# Shaping a minibinder for a bacterial pleckstrin homology domain

The target is a bacterial protein containing a pleckstrin homology domain. The site spans several strands, their connecting loops and the flanking helices. The binder has 89 residues, with three helices and an acidic loop between the first two.

Target sequence: MAYVKYKELTKYFNFNKEIEIKELPKYVLDYVNDNEKIYKAYKTKRDKAVFTDKRMILFDVSVLSTVKKIHIIPYKSISTAAISFKPTKSSIFISFDSGYQMRLDFINQNADSKTELRKLYSKIMDSIL

Starting binder: GDADLDGLSIPELLARFKRESRAFARALQALDDDDDDDGGFNADVSEASLKAYRVLKTLLRRASPAEREEVKEVRKELARENLEMADAQ

Predicted structure:
């Protein structure tokens, strides 16, 4: 079974810092449904990521991107997920129903952002279940 | 492999799922903070996660509606345990 398909994408989606939802550009907001709530948004190494009440949306469409992609990942497609908090980064390691795997790395963390990440992980797991 | 899972009862699959899920969480905690530049994507963590995934997929394929509710409660328990384990680091 293939297990590392999304390994190359981990570096493209390193989560550098939270951004305010009101600061999200139109191209991001166009992918969020009217009745969908945005829990958190992040600036990533290549673009932006949004976590809603139903899915995560990983954008790679900025002017810096050489290949324009948007990854829409419903939480219900997640099979297992574990989280770790380390001094330089926090990570969520995810396996999907398809057998693919992904690691999300959150950097520039402090106590407040780790608390928010803890809440986000809990909300994601609740949405799977 | 997957063939040996087919012979397990739902309670046995749940026990296996808990064991493999906890092993996955421990493997992730055991990674060094400064492992490689590709996000610390490591064969031991990937293999442990895959073992847990295989059991869960078998559970969800075979479980009745009532058993699926039990699987959901187990997954909630494991998520809380994972957070506690991560916080203890």
């Amino acid at each position: 079974m293939a297990y590392v398909k999304y390994k190359e994408l981990t570096k493209y989606f390193n989560f550098n810092k939270e951004i305010e939802i009101k600061e999200l550009p139109k191209y991001v907001l166009d992918y969020v449904n009217d009745n969908e709530k945005i829990y958190k948004a992040y600036k990533t190494k290549r673009d932006k990521a949004v976590f809603t009440d139903k899915r995560m949306i990983l954008f790679d469409v900025s002017v810096l991107s050489t290949v324009k992609k948007i990854h829409i990942i419903p939480y219900k497609s997640i099979s297992t997920a574990a989280i770790s908090f380390k001094p330089t980064k926090s990570s969520i390691f995810i396996s999907f129903d398809s057998g693919y795997q992904m690691r999300l790395d959150f950097i520039n963390q402090n106590a407040d952002s780790k608390t928010e990440l803890r809440k986000l992980y809990s909300k994601i797991m609740d949405s799977i279940l | 492999g997957d063939a040996d899972l087919d012979g397990l009862s739902i309670p046995e699959l749940l026990a296996r799922f808990k064991r493999e899920s906890r092993a996955f969480a421990r493997a992730l905690q055991a990674l060094d903070d400064d492992d490689d530049d590709d996000g610390g994507f490591n064969a031991d963590v990937s293999e442990a996660s895959l073992k847990a995934y295989r059991v869960l997929k078998t559970l969800l394929r075979r479980a009745s509606p009532a058993e699926r509710e039990e699987v959901k409660e187990v997954r909630k328990e494991l998520a809380r345990e994972n957070l506690e384990m991560a916080d203890a680091q």

Nothing here is measured in a lab: the structures are predicted, and every effect is judged from the modelled interface. Each mutant is compared with the baseline, the best design up to that point. Edits always refer to the binder, and target residues are marked as such.

## The helices and the acidic loop

Q: What does S46T+L83I do?

A: It underperforms in silico. In helix 2, S46 hydrogen-bonds to target Q101, which threonine only grazes. In helix 3, isoleucine keeps the leucine's contacts with target R118 and Y121 but loses target I83. Both replacements branch near the backbone, which may fit poorly here.

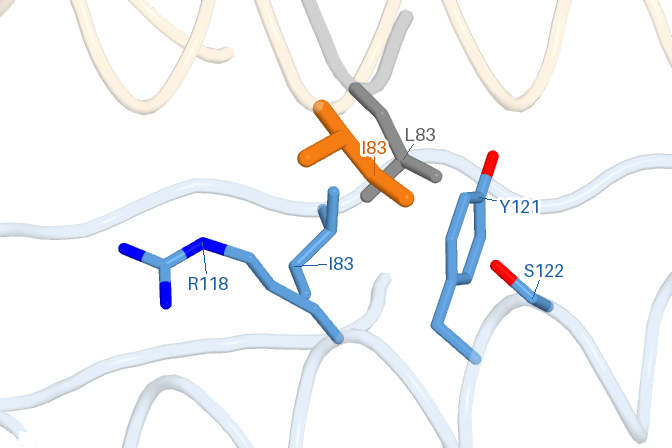
L83I beside target I83, R118 and Y121, with the old side chain gray, the new one orange and target residues blue. The close-ups each come from a single predicted structure, whose polar contacts are dashed; some don't hold up in repeat predictions, and the text doesn't count them.

Q: How does L28F+S49W fare?

A: It is predicted to be tolerated, without gain, so the baseline stays. F28 in helix 1 keeps the leucine's strand contacts and adds target S91. W49 in helix 2 trades a hydrogen bond to target T80 for one to target S95. The strands seem to have room for larger rings, though binder V45 loses target F93.

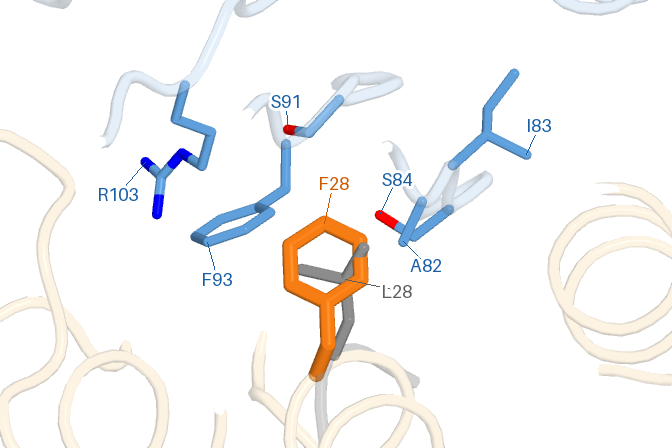
L28F with target A82, I83, S84, S91 and F93.

Q: What about F17T+A86M?

A: The pair is predicted to be damaging. Position 17 in helix 1 makes no lasting target contact either way. In helix 3, A86 rests against target I83 and F85, while methionine reaches target S84 and F85. Its length may be awkward, or losing F17 may weaken the binder's own fold.

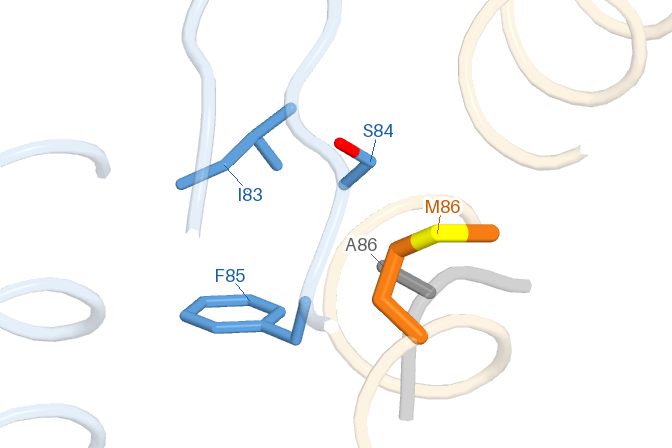
A86M with target I83, S84 and F85.

Q: What follows from D33F+G39M+L83K?

A: The mutant underperforms badly in silico. In the loop, phenylalanine cannot replace the hydrogen bonds from D33 to target T88, although M39 gains contact with target K7. K83 loses target I83 and R118, and a positive charge near that arginine is plausibly unfavorable.

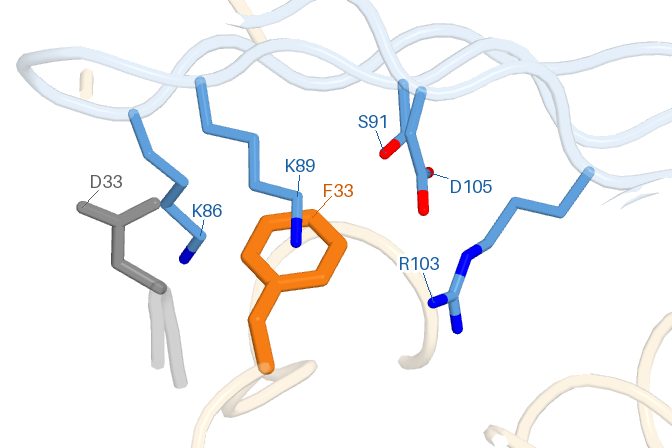
D33F with target K86, K89, S91 and R103, the old binder laid onto the new pose.

## Around target T88, F93 and Q101

Q: How does D33E+L50M compare?

A: It outperforms in silico and becomes the baseline. E33 keeps a hydrogen bond to target T88 and a negative charge beside target K86. Position 50 in helix 2 moves from target Y3 to Q101. Binder D36 also gains salt bridges to target K89 and R103, so the benefit may be partly indirect.

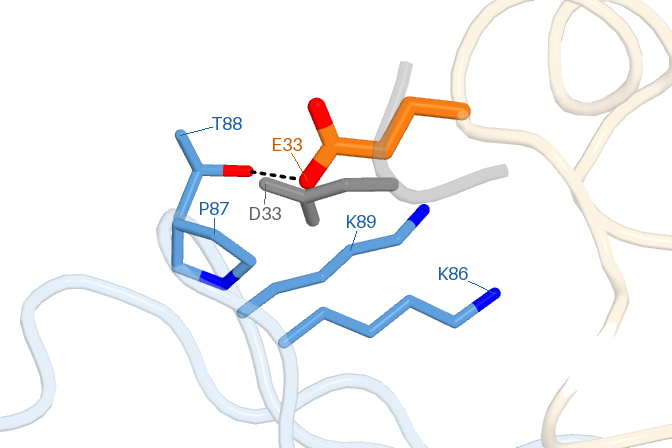
D33E with target K86, P87, T88 and K89.

Q: What happens with Q29A+S46V+M50L?

A: It is predicted to be severely damaging. Alanine in helix 1 loses the hydrogen bond from Q29 to the backbone of target I83. V46 keeps only its backbone bond to target Q101, which L50 still touches. The missing polar side chains are a likely cause.

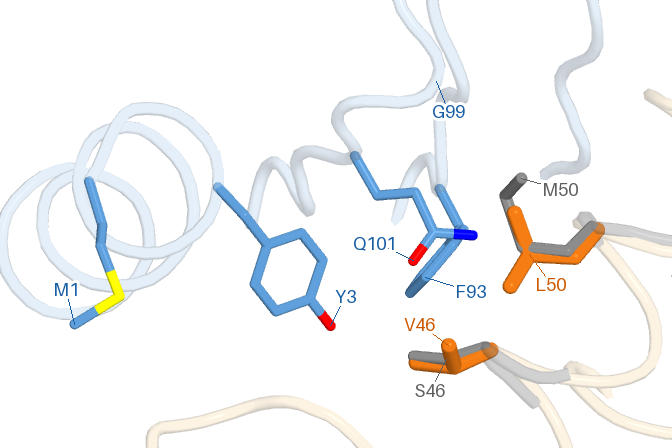
S46V and M50L with target Y3, F93, G99 and Q101.

Q: And F24Y+N82D?

A: This mutant falls far below the baseline in silico, and the model cannot place it reliably. In the baseline, F24 in helix 1 lies against target A81, A82 and F93, and N82 in helix 3 hydrogen-bonds to target Y121 and the A81 backbone. A buried hydroxyl or the loss of an amide donor could each be costly.

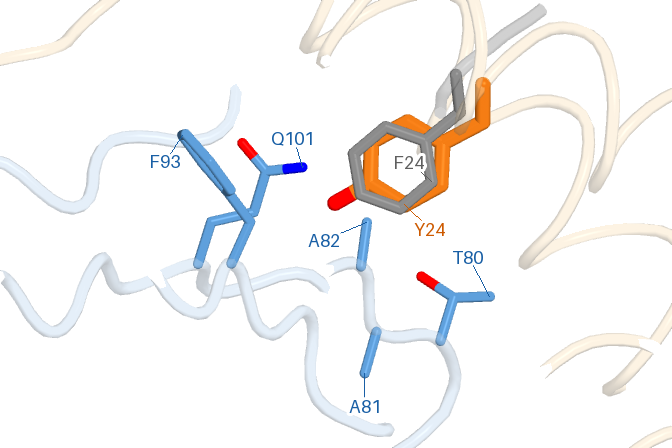
F24Y with target T80, A81, A82 and F93.

Q: What is the effect of V45A+S46A?

A: Heavy damage is predicted. A45 no longer reaches target F93, and A46 loses the hydrogen bonds to target Q101. Helix 2 appears to give up nonpolar and polar support together.

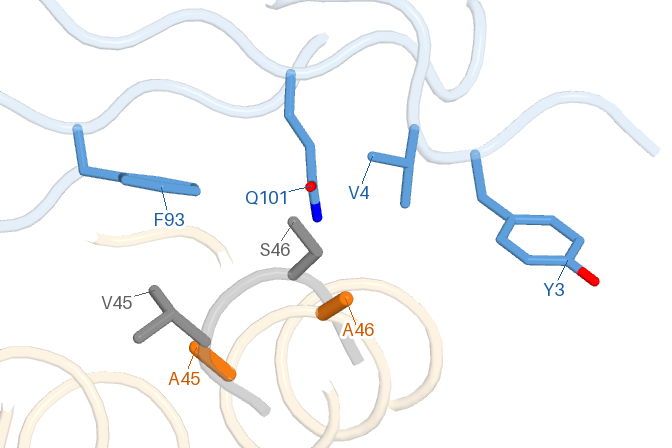
V45A and S46A with target F93 and Q101.

Q: Where does A15E+S46A land?

A: It underperforms in silico. Position 15 in helix 1 stays clear of the target, while A46 retains only the backbone bond to target Q101. That points toward the missing serine hydroxyl, though an indirect effect of E15 remains possible.

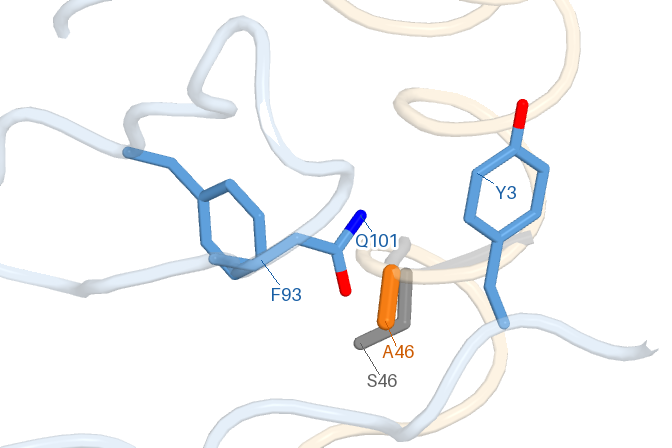
S46A with target Y3, F93 and Q101.

## The strands and their borders

Q: What does D36E+Y53H bring?

A: It is predicted to be advantageous and is carried forward. In helix 2, Y53 hydrogen-bonds to the backbone of target D97; the smaller histidine bonds to target S79 instead and still touches D97. In the loop, E36 gives up salt bridges to target K89 and R103 but escapes the like charge of target D105. Either edit could account for the gain.

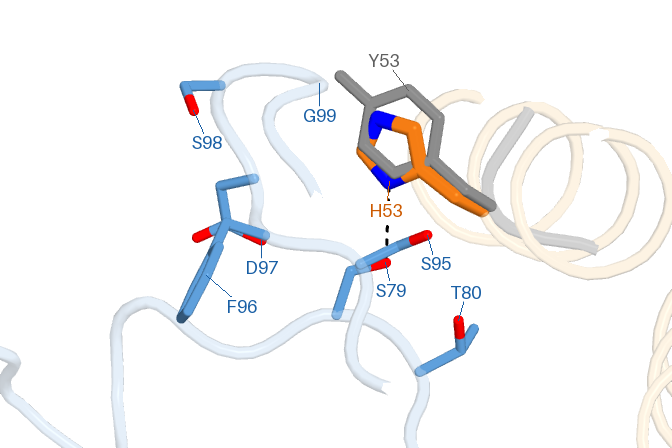
Y53H with target S79, S95, D97 and G99.

Q: How does L28I+S46Q turn out?

A: It underperforms by a wide margin in silico. L28 spans target A82, I83, S84 and F93, whereas isoleucine retains only F93. Q46 still hydrogen-bonds to target Q101 but loses its backbone bond. Since the earlier F28 kept the strand contacts, shape seems to matter at 28 beyond hydrophobicity.

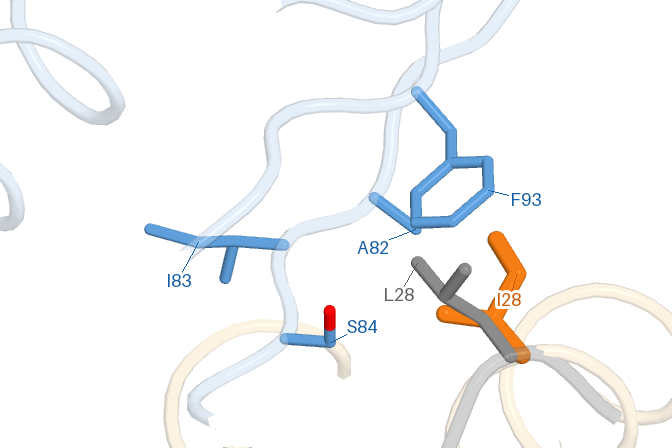
L28I with target A82, I83, S84 and F93.

Q: What comes of G40S+R75L+L83Q?

A: The model predicts severe damage, with the binder sitting differently. Loop residue 40 loses its backbone bond to target R103, and in helix 3 leucine cannot reproduce the bond from R75 to the backbone of target S79. Q83 leaves target I83 and Y121 for hydrogen bonds to target A111, T115 and R118, which apparently do not compensate.

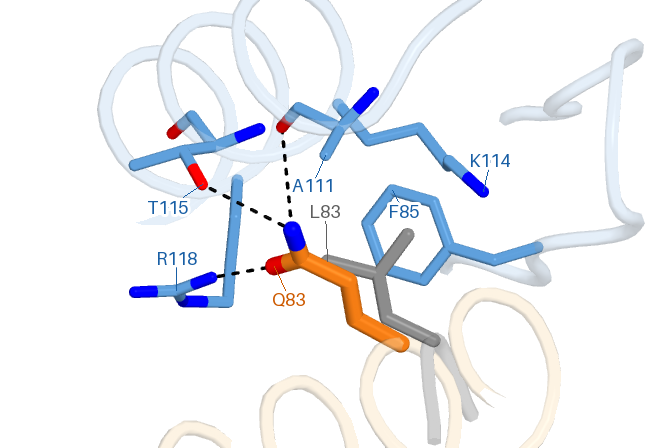
L83Q with target F85, A111, K114, T115 and R118, the old binder laid onto the new pose.

Q: What about G39W+D87Q?

A: It is predicted to be strongly damaging, and no dependable binding pose emerges. In the baseline, G39 skims target K7, T10 and K11, where tryptophan may be too bulky. At the end of helix 3, neutral glutamine cannot form the salt bridge that D87 makes with target R118.

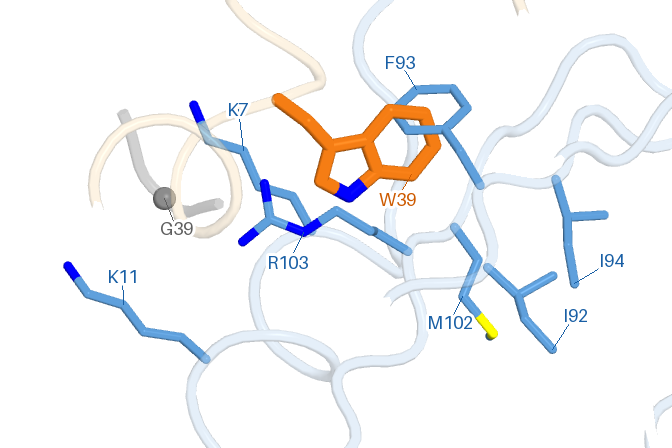
G39W near target K7, K11, F93 and R103, the mutant laid onto the earlier design's pose.

## The loop's end and the neighboring helices

Q: How does A25L+F41A behave?

A: It is tolerated in silico, and the baseline is unchanged. A41 abandons the phenylalanine's contacts with target V4, F93, Q101 and M102, while L25 in helix 1 settles against target A82. Either the ring contributes little or gains elsewhere offset its loss.

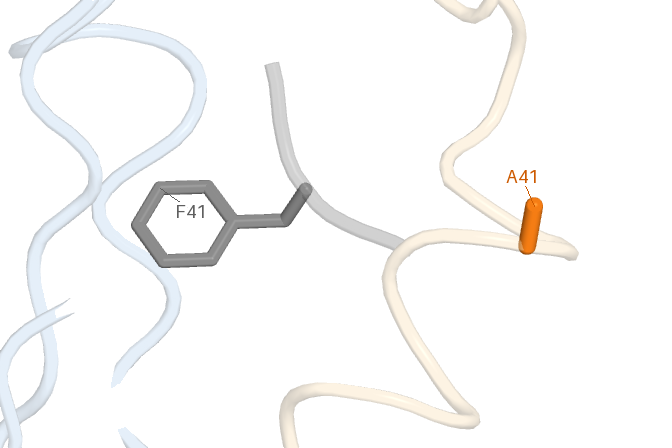
F41A, the old binder laid onto the new pose, with no target residue near enough to draw.

Q: What does F41Y+L56T+N82Y do?

A: A large drop is predicted. Y41 comes away from the target, T56 in helix 2 loosens contact with target S79, and Y82 loses the hydrogen bonds to target A81 and Y121. Because the A41 mutant also lost its contacts there yet held level, suspicion falls more on 56 and 82.

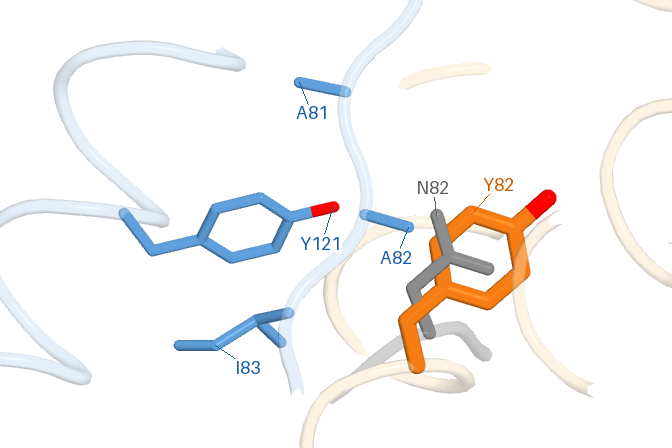
N82Y with target A81, A82, I83 and Y121.

Q: And S46V+A79T?

A: It underperforms in silico. T79 in helix 3 adds target Y121 to the alanine's contact with target M125, but V46 loses hydrogen bonds to the backbone of target A2 and, through its side chain, to target Q101. This again suggests that small, polar serine suits the spot.

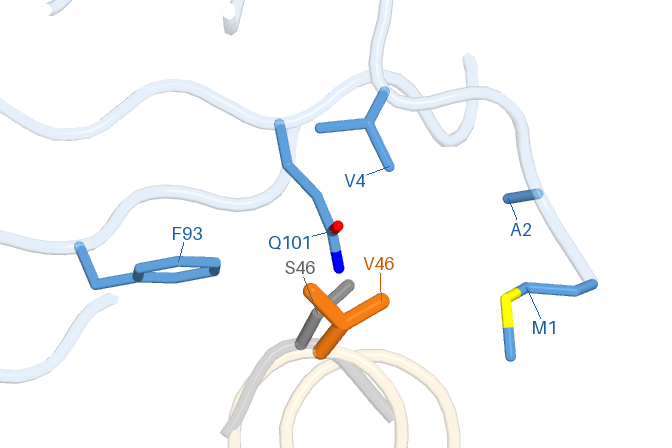
S46V with target A2, F93 and Q101.

Q: What is the result of E36N+D38E+F41L?

A: It is predicted to be advantageous and becomes the baseline. L41 keeps target F93, Q101 and M102 and exchanges target V4 for R103. N36 just brushes target R103, and E38 loses a salt bridge to target K7. Binder E33 gains hydrogen bonds with target K89, suggesting a better-seated loop, though no edit can be credited alone.

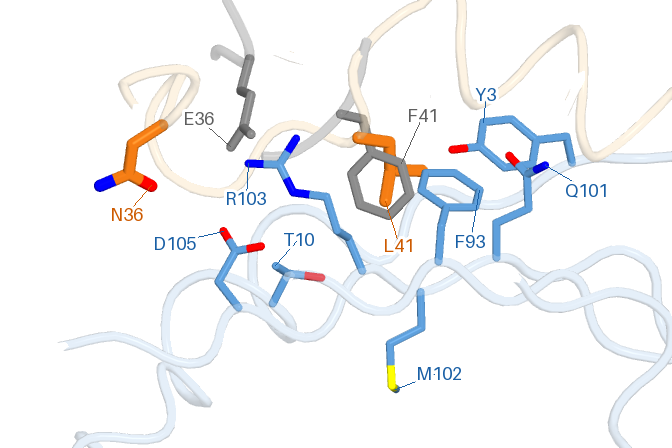
F41L and E36N with target F93, Q101, M102, R103 and D105.

## What the target asks of a binder

The best design carries D33E+D36N+D38E+F41L+L50M+Y53H relative to the start. It far outperforms the start in silico, with a confidently predicted interface.

Final binder: GDADLDGLSIPELLARFKRESRAFARALQALDEDDNDEGGLNADVSEASMKAHRVLKTLLRRASPAEREEVKEVRKELARENLEMADAQ

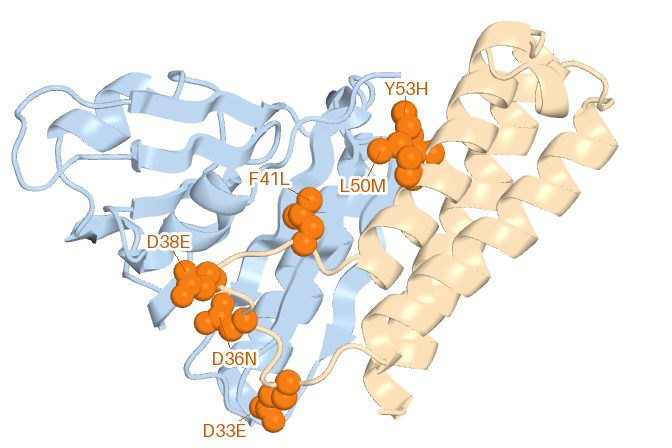
The final complex, with the target pale blue, the binder pale orange and side chains that differ from the start as orange spheres.

Because every mutant combines edits, preferences at single positions are inferences. The predictions favor a nonpolar center of binder F24, L28, L41 and V45 around target F93, with M50 against target Q101. Phenylalanine also appears acceptable at 28, and a ring seems unnecessary at 41.

Around that center they favor well-placed hydrogen bonds: binder Q29 and N82 to the backbone of target I83, S46 to target Q101, and H53 and R75 to target S79. Acidic binder residues suit the basic borders, with E33 by target K86 and T88, D35 by target R103, and D87 by target R118. Binder L83 supplies nonpolar contact with target R118 and Y121.

The predictions argue against replacing binder S46, N82 or L83, since every mutant that does so falls behind. They also suggest avoiding tyrosine at 24, isoleucine at 28, bulk at 39, and the loss of the acids at 33 and 87.